# Redesigning a small helical binder for a tail tube protein

The target is the tail tube GTA-gp10-like protein from Sphingomonadaceae.

Target sequence: MANKLKGEVAFNACGSNFTLVMDFNALCEIDTDLGISIDEIGAKLAGSAPTIRSVFRIGLAAKHGAMTDLEAGRLIGDIGPTKAAELLAEALQASFPEVAKPGADPRAAPGKPAPKKPRGTTGRP

Starting binder: SSYEREARMLKRLIRILEKMLKKLKEVLKSGKGDSEIIRIFIKVVEELIKELKERLKEVIKKMQ

Predicted starting complex, target first:
């Protein structure tokens, strides 16, 4: 059973199990890579099959790593574009309660910049 | 307070979703795109708005 509290939705395609993730990081990536803001996602998905494929690719990357549009397209070919849109809509629905929580920080880890050097300078053998 | 911050975030999310719903209905009316996919998103967005509005009412009650 997928963890919908984190914007995760499980499905099977091409004989394998996949997990689609539409958490805040995925939504930011959709904006950065595709130029699609949160309020535009639904309309853009409904009007463009290539957009469904690209958003599906982004949603798979968190659990399955880098994926091409062609590979995402193959999965969509197996389950159908209507099912793919349904999965995306379910994942989006699951992500919105988490975004509403106070203290959510979509880009930076709370209080910890990621690029800081390790403190263990003595650990350089 | 944390309830006041949550209420502001819920109101913002509801406004974003209402914009999304408006755009979906415009696309549906235009006859462009895949109507089955449009209707799937309309249904999900309407349900989510309803859920968030119910949660907003509960949060407002807790502020009283």
């Amino acid at each position: 059973m997928a963890n919908k509290l984190k914007g995760e939705v499980a499905f099977n395609a091409c004989g394998s199990n996949f997990t689609l993730v539409m958490d805040f990081n995925a939504l930011c990536e959709i904006d950065t890579d595709l130029g699609i803001s949160i309020d535009e996602i639904g309309a853009k998905l409904a009007g463009s099959a290539p957009t469904i494929r690209s958003v599906f690719r982004i949603g798979l990357a968190a659990k399955h790593g880098a994926m091409t549009d062609l590979e995402a397209g193959r999965l969509i070919g197996d389950i159908g574009p209507t099912k793919a849109a349904e999965l995306l809509a379910e994942a989006l629905q699951a992500s919105f309660p988490e975004v509403a929580k106070p203290g959510a920080d979509p880009r930076a880890a709370p209080g910890k910049p990621a690029p800081k050097k390790p403190r263990g300078t003595t650990g350089r053998p | 307070s944390s309830y006041e911050r949550e209420a502001r975030m819920l109101k913002r999310l509801i406004r974003i979703l209402e914009k999304m719903l408006k755009k979906l209905k415009e696309v549906l009316k235009s006859g462009k795109g895949d109507s089955e996919i449009i209707r799937i998103f309309i249904k999900v967005v309407e349900e989510l708005i309803k859920e968030l509005k119910e949660r907003l009412k509960e949060v407002i009650k807790k502020m009283q």

Every structure and outcome here comes from computation, and none has been measured in an experiment.

## 1. L24P and L48I

Let's talk about L24P and L48I. Together they are predicted to hurt binding. In the starting binder, L24 in the first helix rests on the target's G42, and L48 in the second meets its Q93 and F96. The variant has no reliable docked position. Proline interrupts helical hydrogen bonding, making it the likelier culprit, though the two effects can't be separated. The starting design remains the template for the next replacements.

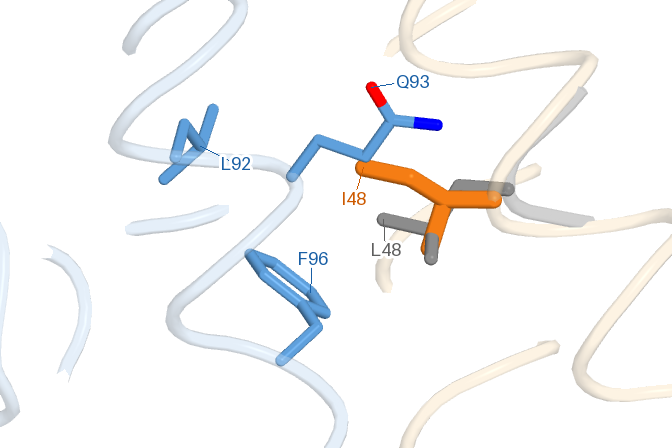
L48I near target L92, Q93 and F96, with the variant laid onto the earlier pose, the old side chain gray, the new one orange and the target's residues blue. These views use one predicted model apiece and draw its polar contacts as dashes; the text follows the consensus of the predictions, so the two can differ.

## 2. I16V and R55M

With I16V and R55M, predicted affinity goes sharply up. Valine keeps isoleucine's contacts with the target's I38 and D39. In the second helix, R55 only grazed the target's K101, while methionine lies against both K101 and P97, perhaps helped by losing a positive charge beside a lysine. The binder's K19, I37 and E51 also pick up target D39, T82 and P97, respectively. Either replacement could be responsible, and both enter the template.

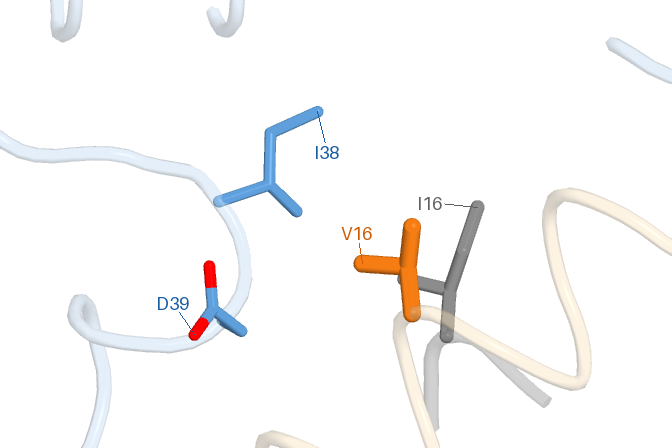
I16V beside target I38 and D39.

## 3. L10H and E46K

L10H and E46K versus the template: much weaker predicted binding. Histidine still reaches the target's A100 from the first helix, but its polar ring may suit that methyl group less well than leucine does. Binder position 46 has no lasting target contact with either charge, so any effect there is probably indirect. The binder's L52 also loses target P97. Neither replacement is kept.

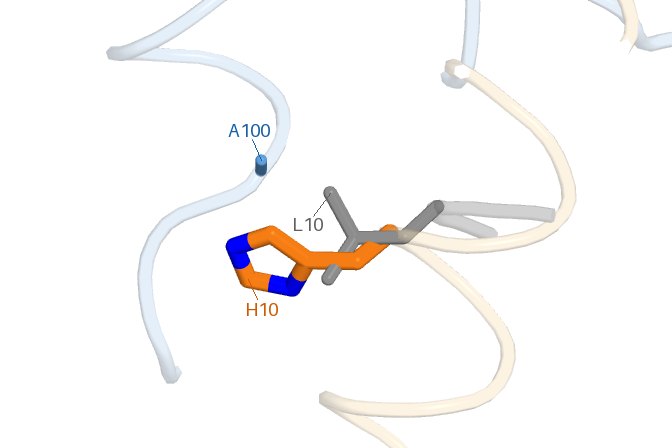
L10H next to target A100.

## 4. M9G and L48G

There is reason to expect that M9G and L48G make binding stronger. M9 sat against the target's A100, and L48 against its Q93, F96 and P97, whereas the glycines only brush A100, Q93 and F96. The binder's R5 gains target P102, while its K23 loses D39 and its E51 and L52 lose P97.

The contacts don't readily explain the gain, and glycine usually destabilizes helices. Removing bulk may let the partners settle together differently. Both glycines join the template.

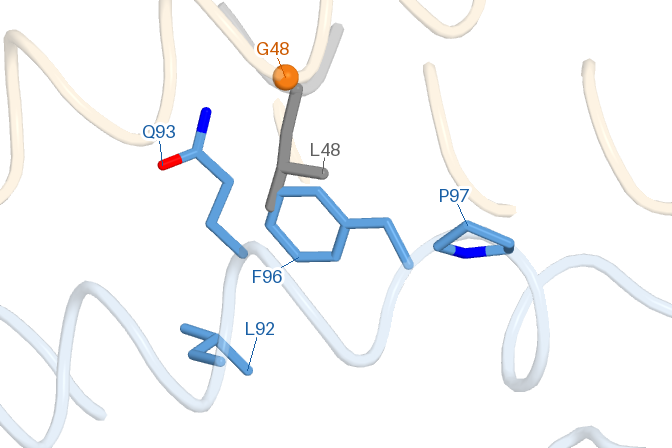
L48G facing target L92, Q93, F96 and P97.

## 5. E51Y and L52F

Next come E51Y and L52F, which are predicted to hurt binding badly. Both sit in the second helix. E51 skimmed the target's Q93, and tyrosine finds no regular partner. Phenylalanine keeps leucine's contact with target F96. Elsewhere, the binder's M20 gains target L92 and its I37 loses T82. The larger rings may shift the helix without adding useful packing. The template stays.

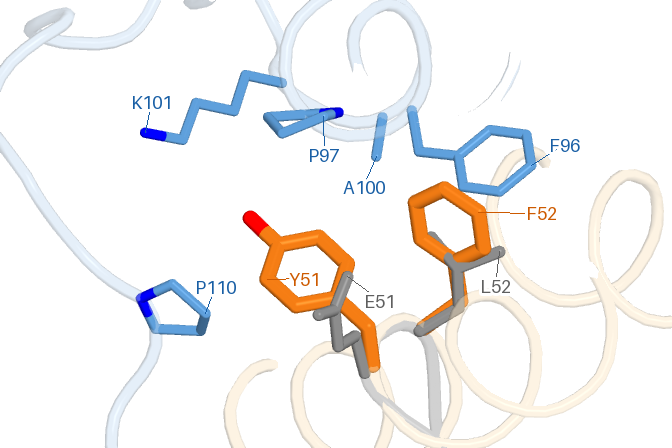
L52F and E51Y with target F96, P97, A100, K101 and P110, the old binder laid onto the new pose.

## 6. G9M and M20F

For G9M and M20F, the affinity prediction drops steeply, and the model can no longer place the binder with confidence. G9 had only a faint contact with the target's A100, while M20 fitted against its I38 and D39. Methionine at position 9 was compatible with docking in earlier designs, so suspicion falls on a rigid ring replacing the flexible M20. Both replacements are dropped.

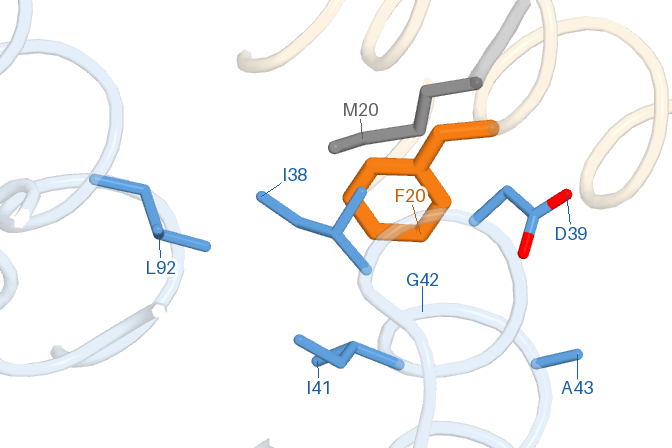
M20F among target I38, D39, I41, G42, A43 and L92.

## 7. E6D and L52F

Against the template, E6D with L52F is predicted to be much weaker. Near the start of the first helix, aspartate keeps glutamate's contact with the target's P102 and adds a hydrogen bond to the backbone of G103. F52 touches target A100 as well as F96. The binder's K23 and F41 gain target D39 and L88, but its R5 and I37 lose P102 and T82.

Extra contacts evidently don't guarantee a better prediction. Both variants with F52 lose the I37 contact and fare poorly, hinting that the ring disturbs how the helix sits. The template is unchanged.

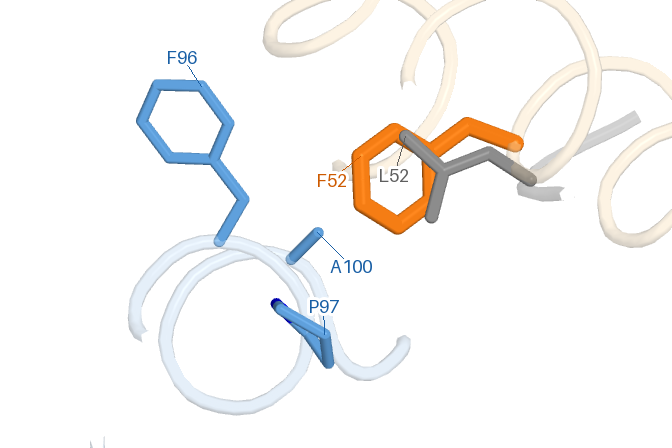
L52F alongside target F96, P97 and A100.

## 8. M20N and V44Q

We can expect M20N and V44Q to make binding far weaker. In the template, M20 covers the target's I38 and D39, and V44 lies on its A89 and Q93. With a polar amide on each helix, no convincing complex forms. Burying amides without hydrogen-bond partners is costly, which could explain trouble at either site. The template keeps M20 and V44.

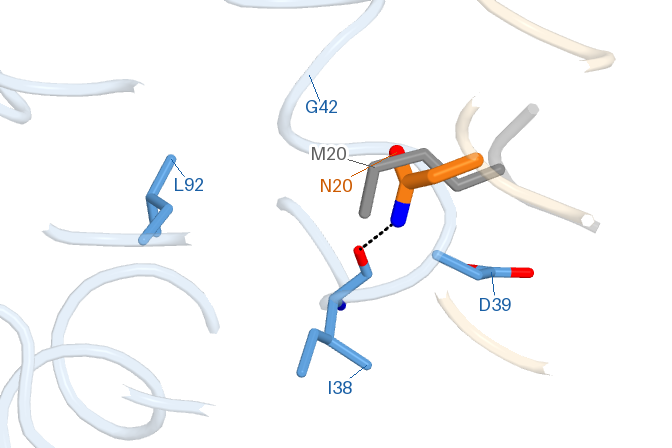
M20N near target I38, D39, G42 and L92.

## 9. G9M and E47N

Consider G9M with E47N, a pair predicted to hurt binding considerably. Where glycine grazed the target's A100, methionine reaches P106 and A109. In the second helix, E47 hydrogen-bonded to target Q93, which the shorter asparagine hardly reaches. The binder's R5, L13 and I37 lose target P102, A100 and T82. The missing bond and the added bulk could both contribute, and neither replacement stays. M9 does allow docking here, which adds to the suspicion of F20 in variant 6.

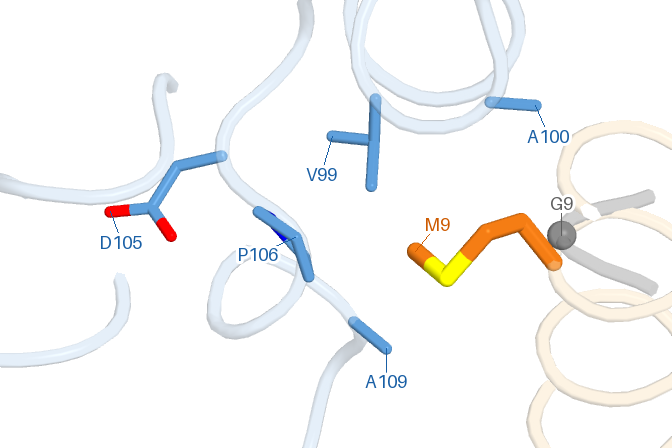
G9M with target V99, A100, D105, P106 and A109.

## 10. L24F and V44S

L24F and V44S send predicted affinity a long way down, leaving no dependable binding pose. L24 sat over the target's G42, where the absence of a side chain allows a close approach that phenylalanine may obstruct. Serine gives up much of the nonpolar surface that V44 laid against target A89 and Q93. Either could be enough, and the template carries on without them.

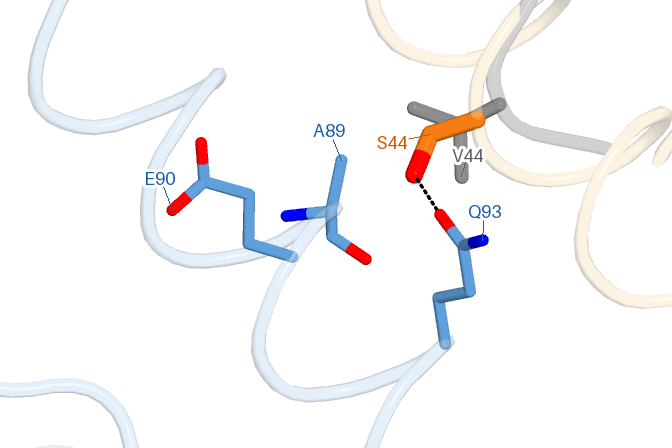
V44S beside target A89, E90 and Q93.

## 11. I37V and L52G

I37V and L52G versus the template: weaker in the prediction. At the start of the second helix, I37 spans the target's A46, T82 and A85, while valine reaches only the alanines. G52 gives up leucine's contact with target F96. The binder's M20 and F41 gain target L92 and L88, and its L10 loses A100. Both trimmed side chains seem to have provided useful packing, so the template retains them.

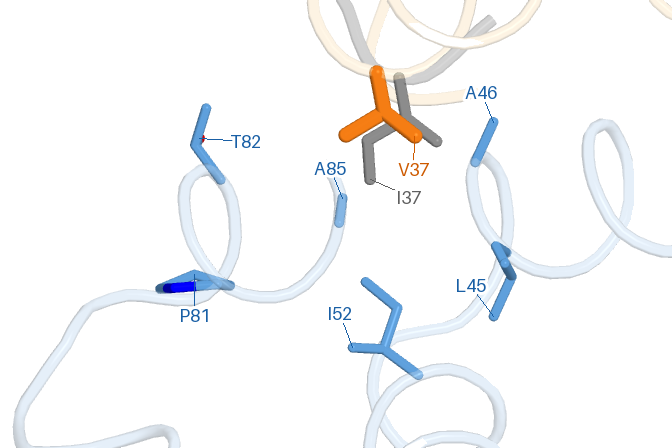
I37V among target L45, A46, I52, P81, T82 and A85.

## 12. V16I and L17S

There is reason to expect much weaker binding from V16I and L17S. These neighbors in the first helix have different partners: V16 meets the target's I38 and D39, and L17 its F96. The variant doesn't settle into a credible complex. Since the starting binder docked with I16, the likelier cause is a small, polar serine facing the aromatic ring. Neither is adopted.

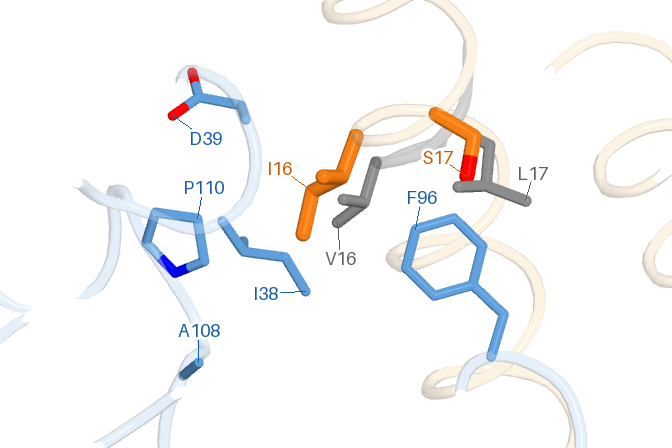
V16I and L17S with target I38, D39, F96, A108 and P110.

## 13. R12I and L17Q

Let's turn to R12I and L17Q. They are predicted to hurt binding severely, and the binder's placement becomes uncertain. In the first helix, R12 formed a salt bridge with D105 in a target loop, which isoleucine cannot do. Glutamine is closer to leucine's size than serine is, but still offers target F96 a polar group. With two favorable pairings removed at once, the blame can't be divided. The template stands.

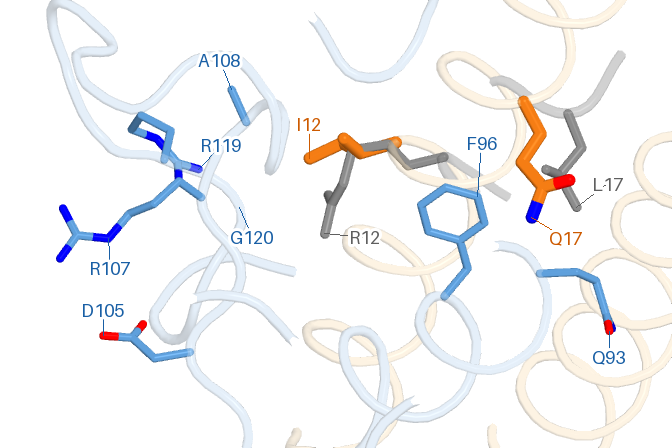
R12I and L17Q with target Q93, F96, D105, R107 and A108.

## 14. I37S and F41T

With I37S and F41T, computed affinity falls heavily. A turn apart on the second helix, I37 covers the target's A46, T82 and A85, and F41 covers its G42, L45 and A89. Two small hydroxyl-bearing side chains yield no trustworthy pose. This target patch has many small residues and probably relies on the binder for hydrophobic bulk. I37 and F41 remain.

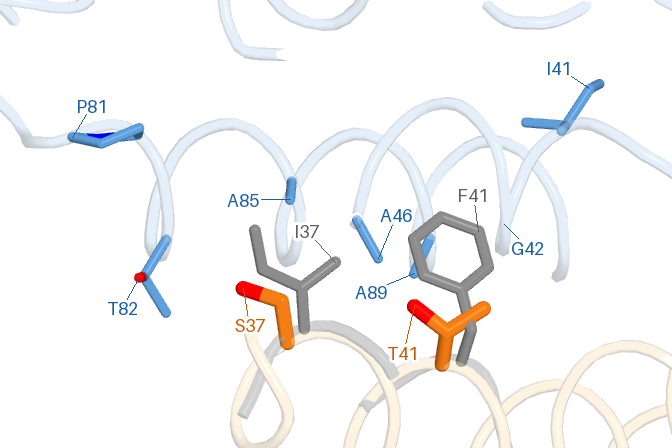
F41T and I37S near target I41, G42, A46, T82, A85 and A89, with the variant laid onto the earlier pose.

## 15. L24E and D34K

Compared with the template, L24E and D34K are predicted to bind far more weakly, with no well-defined docking. Glutamate replaces the leucine over the target's G42, potentially bringing a negative charge near its D39 and E40. D34, in the binder's loop, made a backbone-to-backbone hydrogen bond with target A46. Lysine has the same backbone groups, but might alter the loop's shape. Both are set aside.

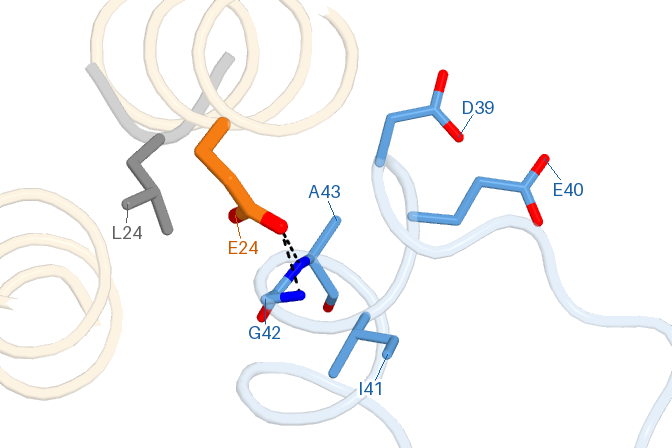
L24E facing target D39, E40, I41, G42 and A43.

## 16. G9R and I38V

The expectation for G9R and I38V is much weaker binding. Arginine trades glycine's light touch on the target's A100 for an equally light one on V99. In the binder's second helix, V38 keeps isoleucine's contact with target A46. The binder's M20 and K23 gain target L92 and D39, but its R5 and L13 lose P102 and A100. Those two losses also appeared in variant 9, suggesting that a long side chain at position 9 displaces this end of the helix. The template is retained.

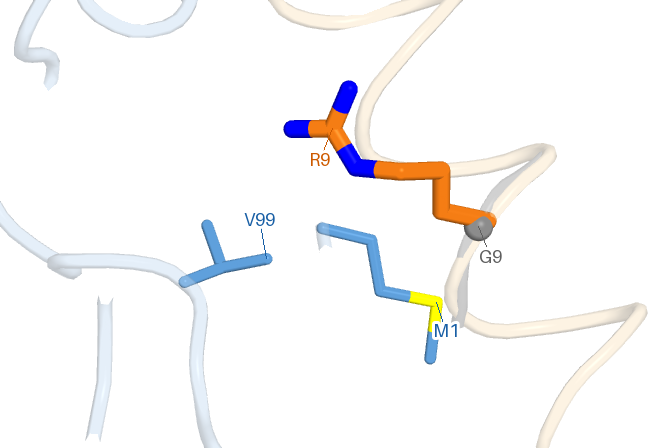
G9R with target M1 and V99, the old binder laid onto the new pose.

## 17. L17N and K23L

Let's talk about L17N and K23L. They are predicted to hurt binding greatly, and no pose can be assigned with confidence. L17 lay against the target's F96, and K23 against its A43. Leucine at position 23 removes a positive charge near an acidic stretch of the target, while asparagine repeats the pattern of serine and glutamine at position 17: every polar replacement there comes with a loss of reliable docking. Neither is carried forward.

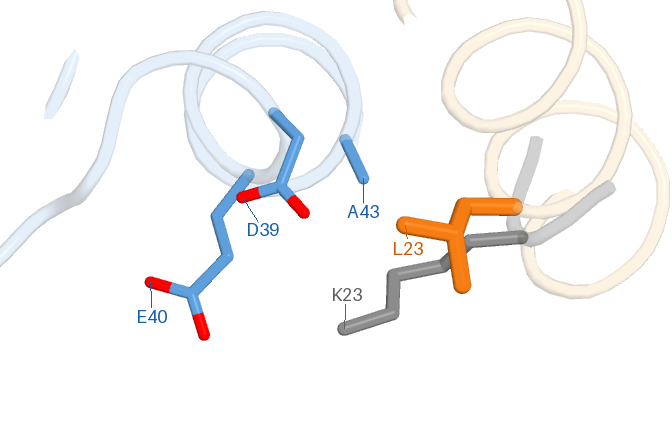
K23L near target D39, E40 and A43.

## What this target wants

The best design is variant 4, which carries M9G, I16V, L48G and R55M. It has a confidently modelled interface and is predicted to bind much more strongly than the starting design.

Final binder: SSYEREARGLKRLIRVLEKMLKKLKEVLKSGKGDSEIIRIFIKVVEEGIKELKEMLKEVIKKMQ

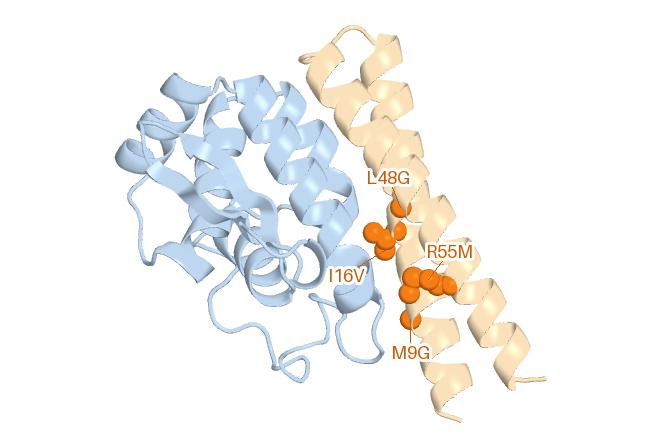
The final complex, with the target pale blue, the binder pale orange and the side chains that differ from the start shown as orange spheres.

Because replacements always came in pairs, preferences at single positions are inferences. The predictions favor a largely hydrophobic face across both binder helices. On the first, L10, L13 and L17 cover the target's F96, V99 and A100, while V16, M20 and L24 cover its I38, D39 and G42. On the second, I37, I38, F41 and V44 supply nonpolar bulk against the target's A46, A85, L45 and A89, and L52 adds a medium-sized partner for F96.

Around that face, the favored design keeps R12 for the salt bridge to target D105, E47 for the hydrogen bond to Q93, and the D34 backbone bond to A46. It has glycine at binder positions 9 and 48. It also has methionine at 55, although that residue makes no steady target contact in the final model.

The predictions argue against polar side chains at binder positions 17, 20, 37, 41 and 44, proline or glutamate at 24, phenylalanine at 20, 24 or 52, and restoring a long side chain at 9. Overall, they favor nonpolar side chains sized to the space available, with polar groups placed where the target offers a partner.